Client: This site is a mostly helical surface where greasy side chains sit among charges of both signs. A binder has to cover the grease without stranding a charge. The target is an RNA-binding protein from an unclassified Bacteroidota bacterium, possibly one domain of it, and the starting binder is an antibody Fv. Both are numbered sequentially along each chain.
Target sequence: MRRSNTQPISAILKLVFSDLNIEKKLKEVELMNSWEEVTGKFIAAKTKNMYIKNKVLYVSIESSVMRNELILLREGLINRLNEKCGQEVITGIVIR
Starting binder, heavy then light chain: VH: EVQLVESGGSVVQPGRALRLSCAASGITISDYHMYWVRQAPGKGLEWLGVIYAGSGSTYYADSVKGRFTISRDNSKNTLYLQMNSLRIEDTAVYYCAKAPYGIGDFDNYDDVWGQGTTVTVSS VL: QSVLTQPRSVSGSPGQSVTISCTGTSSDVGDLDFVSWYQQHPGKAPKFMIYDASKRASGVPDRFSGSKSGNTASLIISGLQAEDEADYYCSSVDDDFVLVFGGGTQLTVL
How does the starting design meet that surface?

Consultant: All the structures and binding outcomes discussed here are computed, and none has been measured. In the model, heavy-chain CDR-H2 gathers around target Glu69. CDR-H3 covers target Phe42, Ile43, Leu70 and Leu73. The light chain adds contacts to target Phe42 and acidic groups near target Lys41 and Lys46. This design is the first parent.

Client: Take a candidate with leucine in place of heavy-chain Phe106, which rests against target Glu37 and Val38, and methionine in place of light-chain Phe34, which covers target Lys41, Phe42 and Ala45. What happens?

Consultant: It is a poorer predicted binder, so the parent stays. The modelled pose is too uncertain to read the new contacts. Both substitutions remove an aromatic ring, which may be the cost, but the pair cannot be separated.

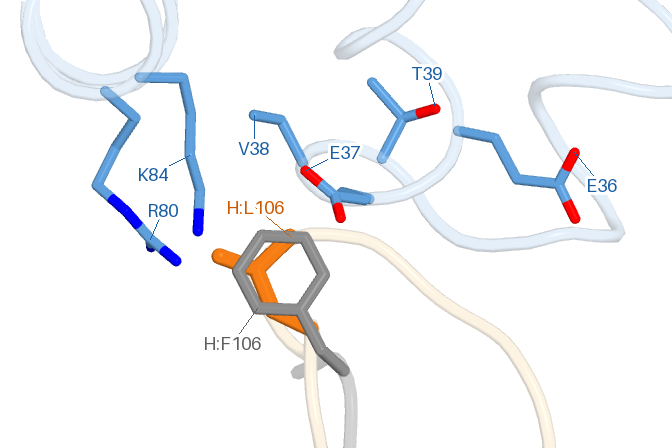
Leucine (orange) in place of heavy-chain Phe106 (gray), near target Glu37, Val38 and Arg80 (blue). Here and below, any dashes link polar atoms that lie close in one sampled model; the text counts only contacts that most of the models share.

Client: Now lysine in place of heavy-chain Ala53, which only grazes target Glu69, together with tyrosine in place of heavy-chain Gly54, whose backbone hydrogen-bonds to Glu69.

Consultant: Predicted affinity is about unchanged, and the parent is kept. Tyr54 keeps the backbone bond and also covers target Glu69, Leu72 and Leu73, while Lys53 still only grazes Glu69. Elsewhere, light-chain Asp31 gains a salt bridge with target Lys46, but heavy-chain Phe106 leaves target Val38. Gains and losses may offset each other.

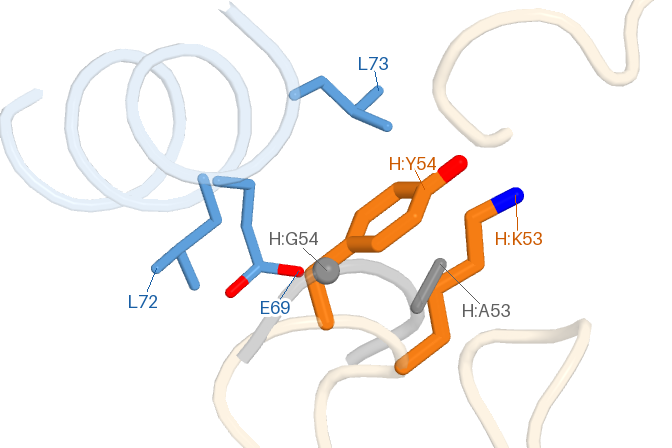
Lysine in place of heavy-chain Ala53 and tyrosine in place of heavy-chain Gly54, near target Glu69, Leu72 and Leu73.

Client: What about leucine in place of heavy-chain Ile103, which sits against target Ile43, Leu70 and Leu73?

Consultant: This candidate is predicted to bind about as well as the parent, which stays. Leu103 touches the same three residues. That fits the chemistry, since both side chains are apolar and similar in size.

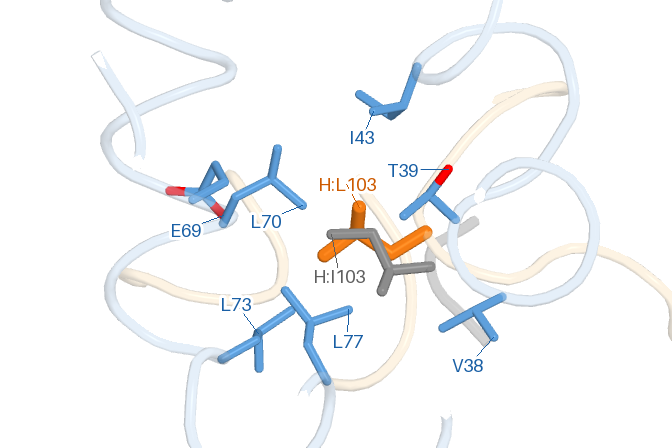
Leucine in place of heavy-chain Ile103, near target Ile43, Leu70 and Leu73.

Client: Next, glutamate in place of heavy-chain Tyr101, which lies against target Phe42.

Consultant: The substitution is expected to hurt, and the parent stands. No reliable pose shows where Glu101 goes. A likely reason is that a charged side chain suits apolar Phe42 poorly.

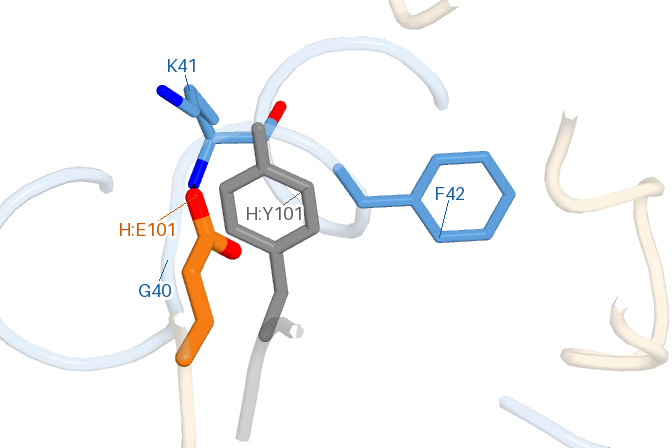
Glutamate in place of heavy-chain Tyr101, near target Gly40, Lys41 and Phe42.

Client: And alanine in place of heavy-chain Ser55, which hydrogen-bonds to target Glu69 through both its backbone and its side chain?

Consultant: Predicted affinity is lower, so the parent is retained. The new contacts cannot be read with confidence, but alanine has no hydroxyl, so the side-chain bond cannot form. Its loss probably contributes.

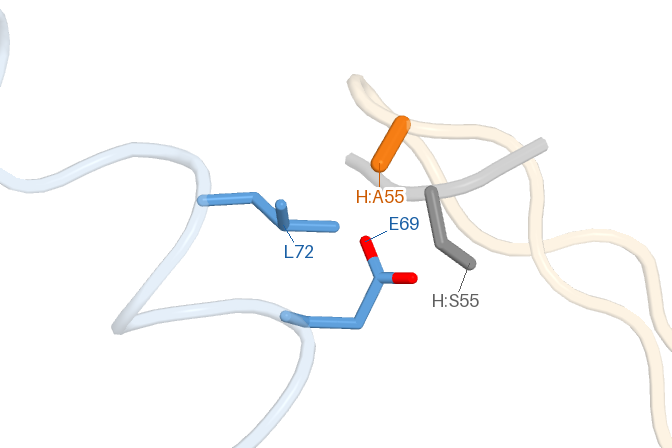
Alanine in place of heavy-chain Ser55, near target Glu69 and Leu72.

Client: Consider leucine in place of heavy-chain Gly54, with its backbone bond to target Glu69, plus valine in place of heavy-chain Ile103, which touches target Ile43, Leu70 and Leu73.

Consultant: That pair is a better predicted binder and becomes the new parent. Leu54 keeps the backbone bond and covers target Glu69, Leu72 and Leu73. Val103 now meets Glu69 and Leu73. Heavy-chain Ala53 gains a backbone bond to Glu69 and Phe106 reaches Leu73, while heavy-chain Tyr52 leaves Glu69 and light-chain Asp52 loses a salt bridge with target Lys41. Apolar Leu54 plausibly suits the two leucines, though neither substitution is tested alone.

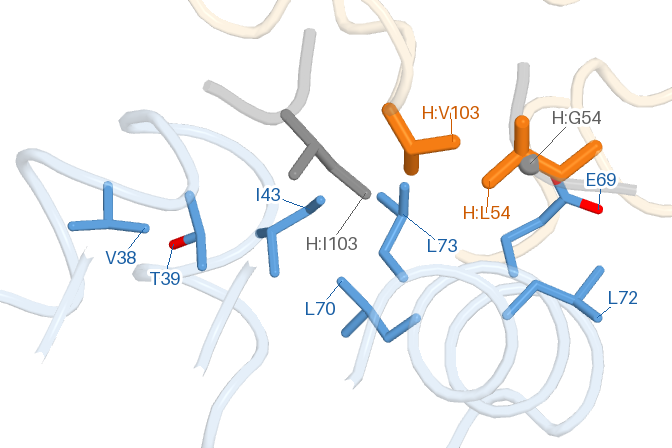
Leucine in place of heavy-chain Gly54 and valine in place of heavy-chain Ile103, near target Glu69, Leu70, Leu72 and Leu73.

Client: On this parent, try arginine in place of heavy-chain His33, which lies against target Glu69. The charges are opposite, after all.

Consultant: Even so, predicted affinity is far lower, and the parent stays. The pose is too uncertain to show what Arg33 touches, so the contacts do not explain the drop. Opposite charge is evidently not enough here in the predictions.

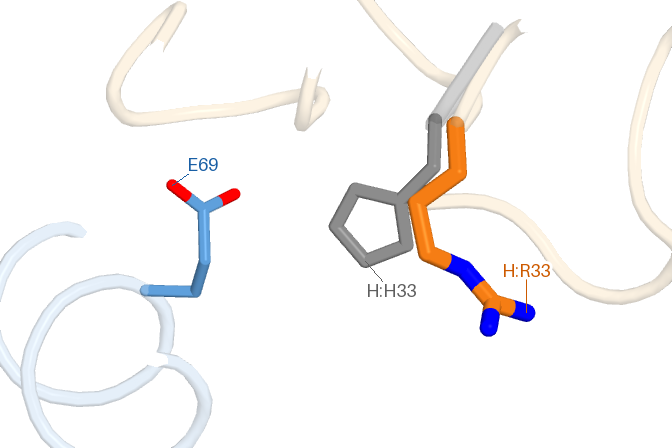
Arginine in place of heavy-chain His33, laid onto the earlier design's pose, near target Glu69.

Client: Then phenylalanine in place of His33, combined with leucine in place of heavy-chain Phe106, which now touches target Val38, Thr39, Ile43 and Leu73?

Consultant: This is a far poorer predicted binder; the parent is unchanged. Phe33 still meets Glu69, but Leu106 shifts to target Glu37 and Gly40. Heavy-chain Tyr52 regains Glu69 as Leu54 loses it, and light-chain Asp95 comes near the like charge of target Glu62. The smaller Leu106 giving up apolar contacts may matter, but the two substitutions came together.

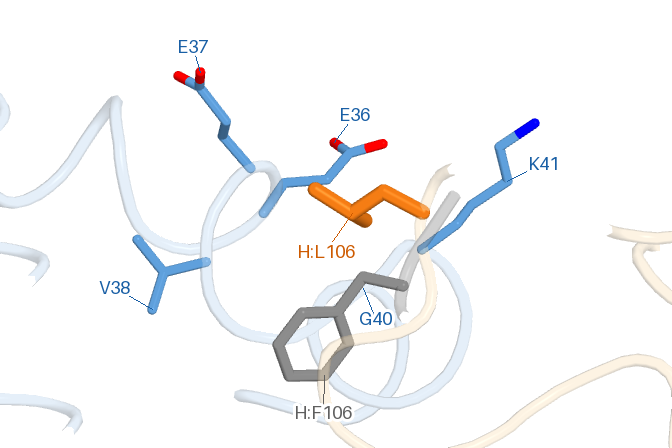
Leucine in place of heavy-chain Phe106, with the old binder laid onto the new pose, near target Glu37, Val38 and Gly40.

Client: How about proline in place of heavy-chain Leu54, which covers target Glu69, Leu72 and Leu73 and bonds to Glu69 through its backbone, with leucine in place of light-chain Phe34, which covers target Lys41, Phe42 and Ala45?

Consultant: Predicted affinity falls a long way, and the parent holds. Neither new residue can be placed reliably. Each is smaller than the one it replaces, so lost coverage is a reasonable guess, with the blame undivided.

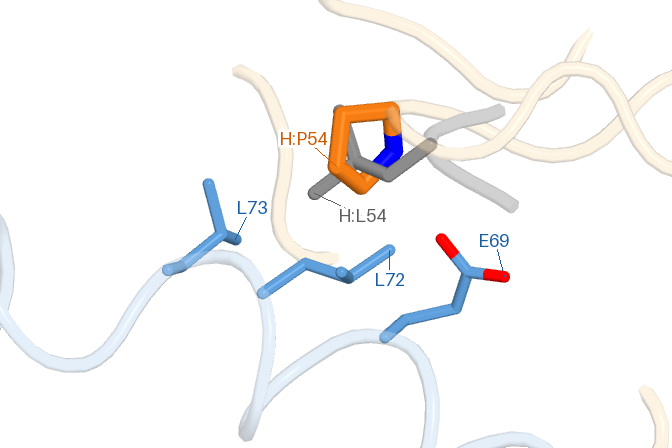
Proline in place of heavy-chain Leu54, near target Glu69, Leu72 and Leu73.

Client: Glycine in place of light-chain Asp95 would remove a salt bridge with target Lys46. The aspartate's backbone also bonds to target Ser63.

Consultant: Yet predicted affinity stays about level, and the parent is kept. Gly95 retains the Ser63 bond and loses Lys46. Light-chain Asp52 gains a salt bridge with target Lys41, and heavy-chain Gly104 a backbone bond with target Thr39. Against that, Ala53 loses its bond to Glu69, and Phe106 leaves Thr39 and Leu73. The new salt bridge may partly compensate for the old one.

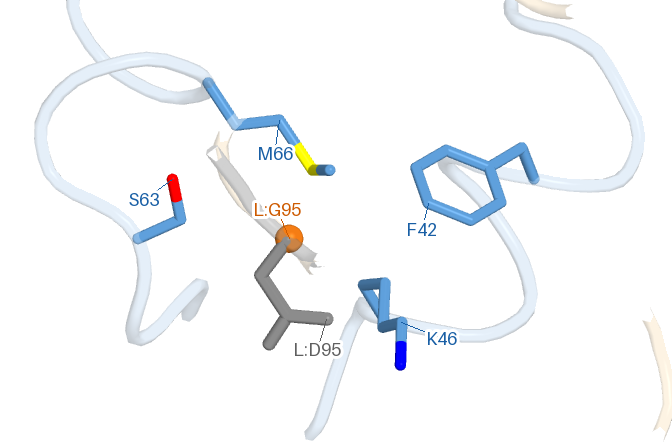
Glycine in place of light-chain Asp95, near target Lys46 and Ser63.

Client: Now enlarge one CDR-H3 position and shrink another: phenylalanine in place of heavy-chain Val103, which touches target Glu69 and Leu73, and valine in place of Phe106, which touches target Val38, Thr39, Ile43 and Leu73.

Consultant: The pair is expected to hurt, so the parent remains. Phe103 spreads over target Thr39, Ile43, Leu70, Leu73 and Leu77, but Val106 meets only Gly40. Gly104 gains its bond with Thr39 and light-chain Asp52 its salt bridge with Lys41, while Ala53 loses its bond to Glu69 and Leu54 its contact there. Perhaps the small Val106 costs more than Phe103 returns, though the pair cannot settle that.

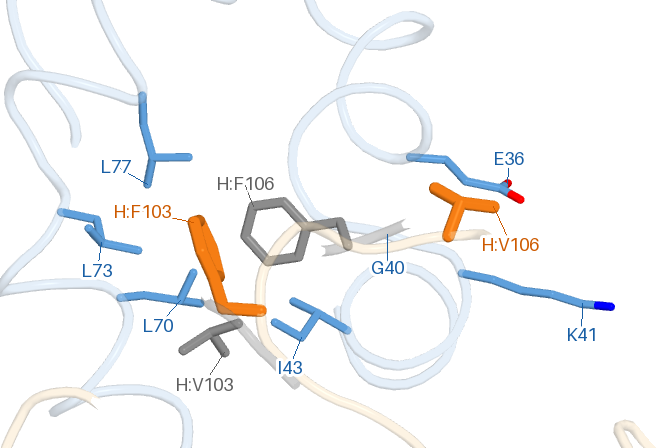
Phenylalanine in place of heavy-chain Val103 and valine in place of heavy-chain Phe106, with the old binder laid onto the new pose, near target Gly40, Ile43, Leu70 and Leu73.

Client: Would tryptophan in place of heavy-chain Tyr101, still against target Phe42, do more with a larger ring?

Consultant: It is a poorer predicted binder, and the parent stays. Trp101 does keep Phe42. Over at Glu69, however, Ala53 loses its backbone bond and Leu54 its contact. The extra bulk may disturb the fit.

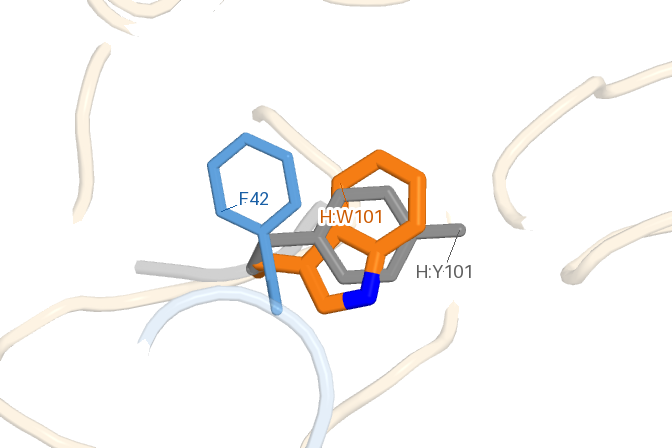
Tryptophan in place of heavy-chain Tyr101, near target Phe42.

Client: Histidine in place of light-chain Asp96, which hydrogen-bonds to target Ser63 and touches target Val65?

Consultant: No real change in predicted affinity, so the parent is kept. His96 holds Val65 but drops the Ser63 bond. Val103 reaches Ile43, and salt bridges form from heavy-chain Asp105 to target Arg80 and from light-chain Asp52 to Lys41. Ala53 loses its Glu69 bond, and Phe106 leaves Thr39 and Leu73. These shifts may balance.

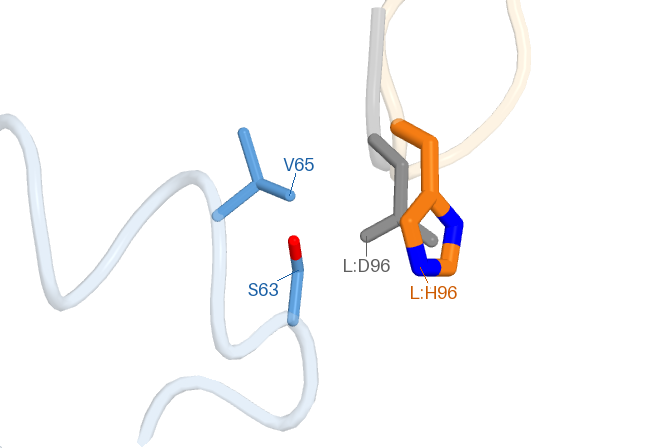
Histidine in place of light-chain Asp96, near target Ser63 and Val65.

Client: Next, arginine in place of heavy-chain Tyr109, whose side chain hydrogen-bonds to the backbone of target Lys41, with leucine in place of light-chain Phe34, against Lys41, Phe42 and Ala45.

Consultant: Predicted affinity is lower, leaving the parent in place. Arg109 hardly meets Lys41, and Leu34 loses Ala45. Phe106 gains target Arg80, but Ala53 loses its bond to Glu69 and light-chain Asp96 its bond to Ser63. Like charges at Arg109 and Lys41 probably repel, though Leu34 may share the cost.

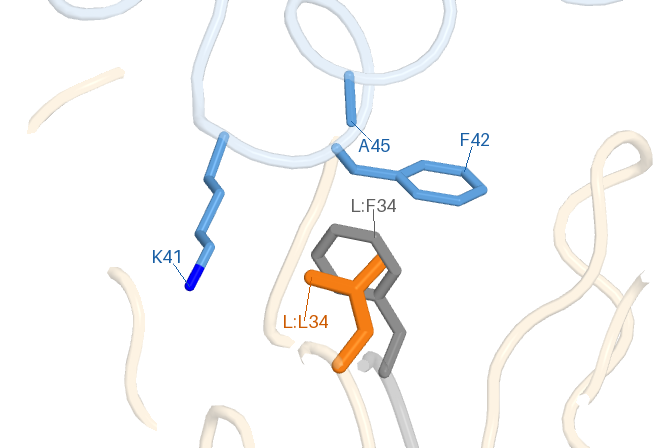
Leucine in place of light-chain Phe34, near target Lys41, Phe42 and Ala45.

Client: What of phenylalanine in place of heavy-chain Tyr52, which touches target Val65, with glutamate in place of light-chain Asp95, which bridges to Lys46 and bonds to Ser63?

Consultant: A far poorer predicted binder, so the parent stands. The pose gives no trustworthy contacts for either. Glutamate keeps the charge but is longer, and phenylalanine lacks tyrosine's hydroxyl; either could matter, and the pair does not say which.

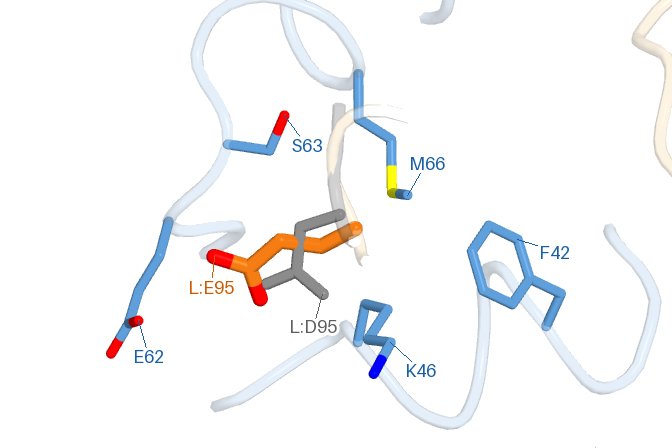
Glutamate in place of light-chain Asp95, near target Lys46, Glu62 and Ser63.

Client: Tyrosine in place of heavy-chain Asp107, a residue with no steady target contact. Does anything change?

Consultant: Yes: predicted affinity is higher, and this is the new parent. Tyr107 has no steady target contact either. Elsewhere Val103 reaches Leu70, and Asp105 gains a backbone bond with Val38 and a salt bridge with Arg80, while Phe106 leaves Thr39 and Leu73. The benefit may be indirect; Tyr107's own contacts do not explain it.

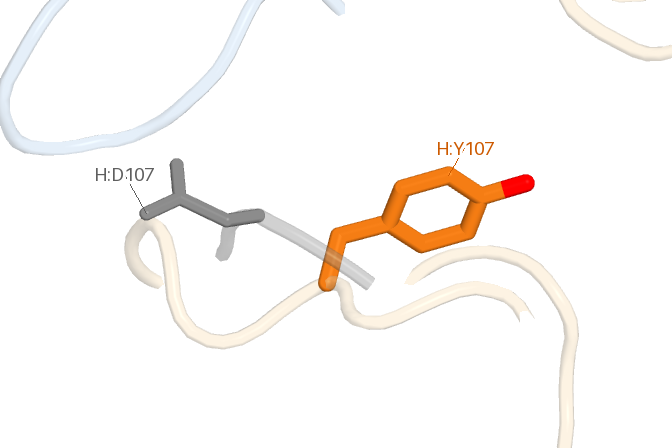
Tyrosine in place of heavy-chain Asp107, with no target residue close enough to be drawn.

Client: Back to Tyr101 and target Phe42, with histidine in its place.

Consultant: The substitution is expected to hurt, and the parent is retained. His101 still touches Phe42, but Asp105 loses its backbone bond with Val38. Histidine is smaller and more polar than tyrosine, so it may cover Phe42 less well.

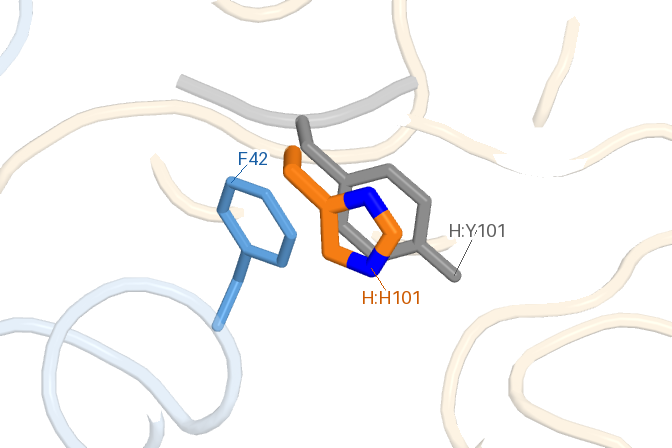
Histidine in place of heavy-chain Tyr101, near target Phe42.

Client: Finally, threonine in place of heavy-chain Ser55, with its two kinds of bond to Glu69, and leucine in place of heavy-chain Asp105, which has the salt bridge with Arg80 and the backbone bond with Val38.

Consultant: Together they make a better predicted binder, which becomes the parent. Thr55 keeps both bonds and adds contact with target Asn68 and Glu69. Leu105 gives up the salt bridge and backbone bond but covers target Gly76 and Leu77, and Tyr52 meets Glu69 again. Threonine keeps the hydroxyl, and apolar Leu105 suits Leu77, but their shares are unknown.

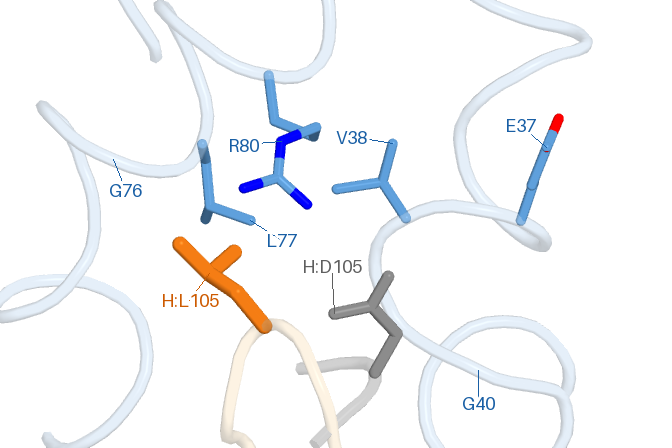
Leucine in place of heavy-chain Asp105, near target Gly76, Leu77 and Arg80.

Client: So which design is best overall, and how does it differ from the start?

Consultant: This last parent is, and it is predicted to bind far better than the start. It carries Leu54, Thr55, Val103, Leu105 and Tyr107 in the heavy chain, with the light chain unchanged.
Final design, heavy then light chain: VH: EVQLVESGGSVVQPGRALRLSCAASGITISDYHMYWVRQAPGKGLEWLGVIYALTGSTYYADSVKGRFTISRDNSKNTLYLQMNSLRIEDTAVYYCAKAPYGVGLFYNYDDVWGQGTTVTVSS VL: QSVLTQPRSVSGSPGQSVTISCTGTSSDVGDLDFVSWYQQHPGKAPKFMIYDASKRASGVPDRFSGSKSGNTASLIISGLQAEDEADYYCSSVDDDFVLVFGGGTQLTVL

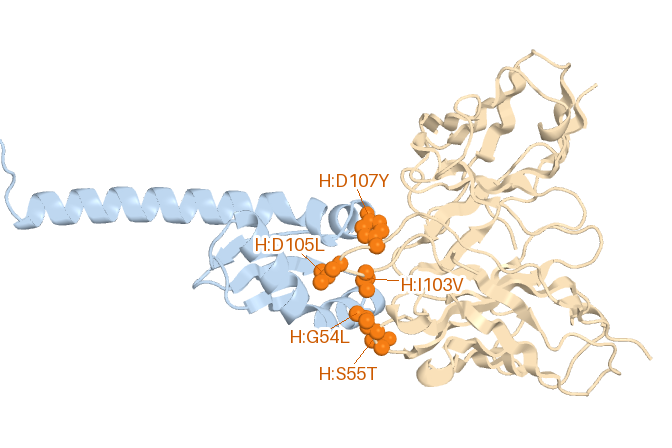
The whole final complex, with the target in pale blue, the binder in pale orange and the side chains that differ from the start as orange spheres.

Client: What, then, does this target want from a binder?

Consultant: The predictions favor a CDR-H2 that holds target Glu69 by hydrogen bonds and covers the leucines beside it. Position 55 wants a small side chain with a hydroxyl: serine or threonine, not alanine. At 54, leucine appears in the better designs, tyrosine is neutral in its pair, and proline is best avoided, though none was tested alone. Keep His33: arginine alone is expected to hurt badly, and phenylalanine fares no better in its pair.

In CDR-H3, Tyr101 is the clearest requirement, since glutamate, tryptophan and histidine each lower predicted affinity against target Phe42. Position 103 wants a mid-sized apolar residue; isoleucine and leucine are interchangeable, and valine works in the better designs. Phe106 is best left aromatic, as every pair that shrinks it does worse. Leucine at 105 looks useful over Leu77, with its share unproven, and tyrosine at 107 helps by itself for unclear reasons.

On the light chain, keep Phe34, with the caution that it changed only alongside other residues. Asp95 and Asp96 tolerate glycine and histidine respectively, so their polar contacts seem replaceable, but glutamate at 95 is a risk. Avoid placing positive charge near target Lys41, and do not count on an opposite charge alone to win Glu69.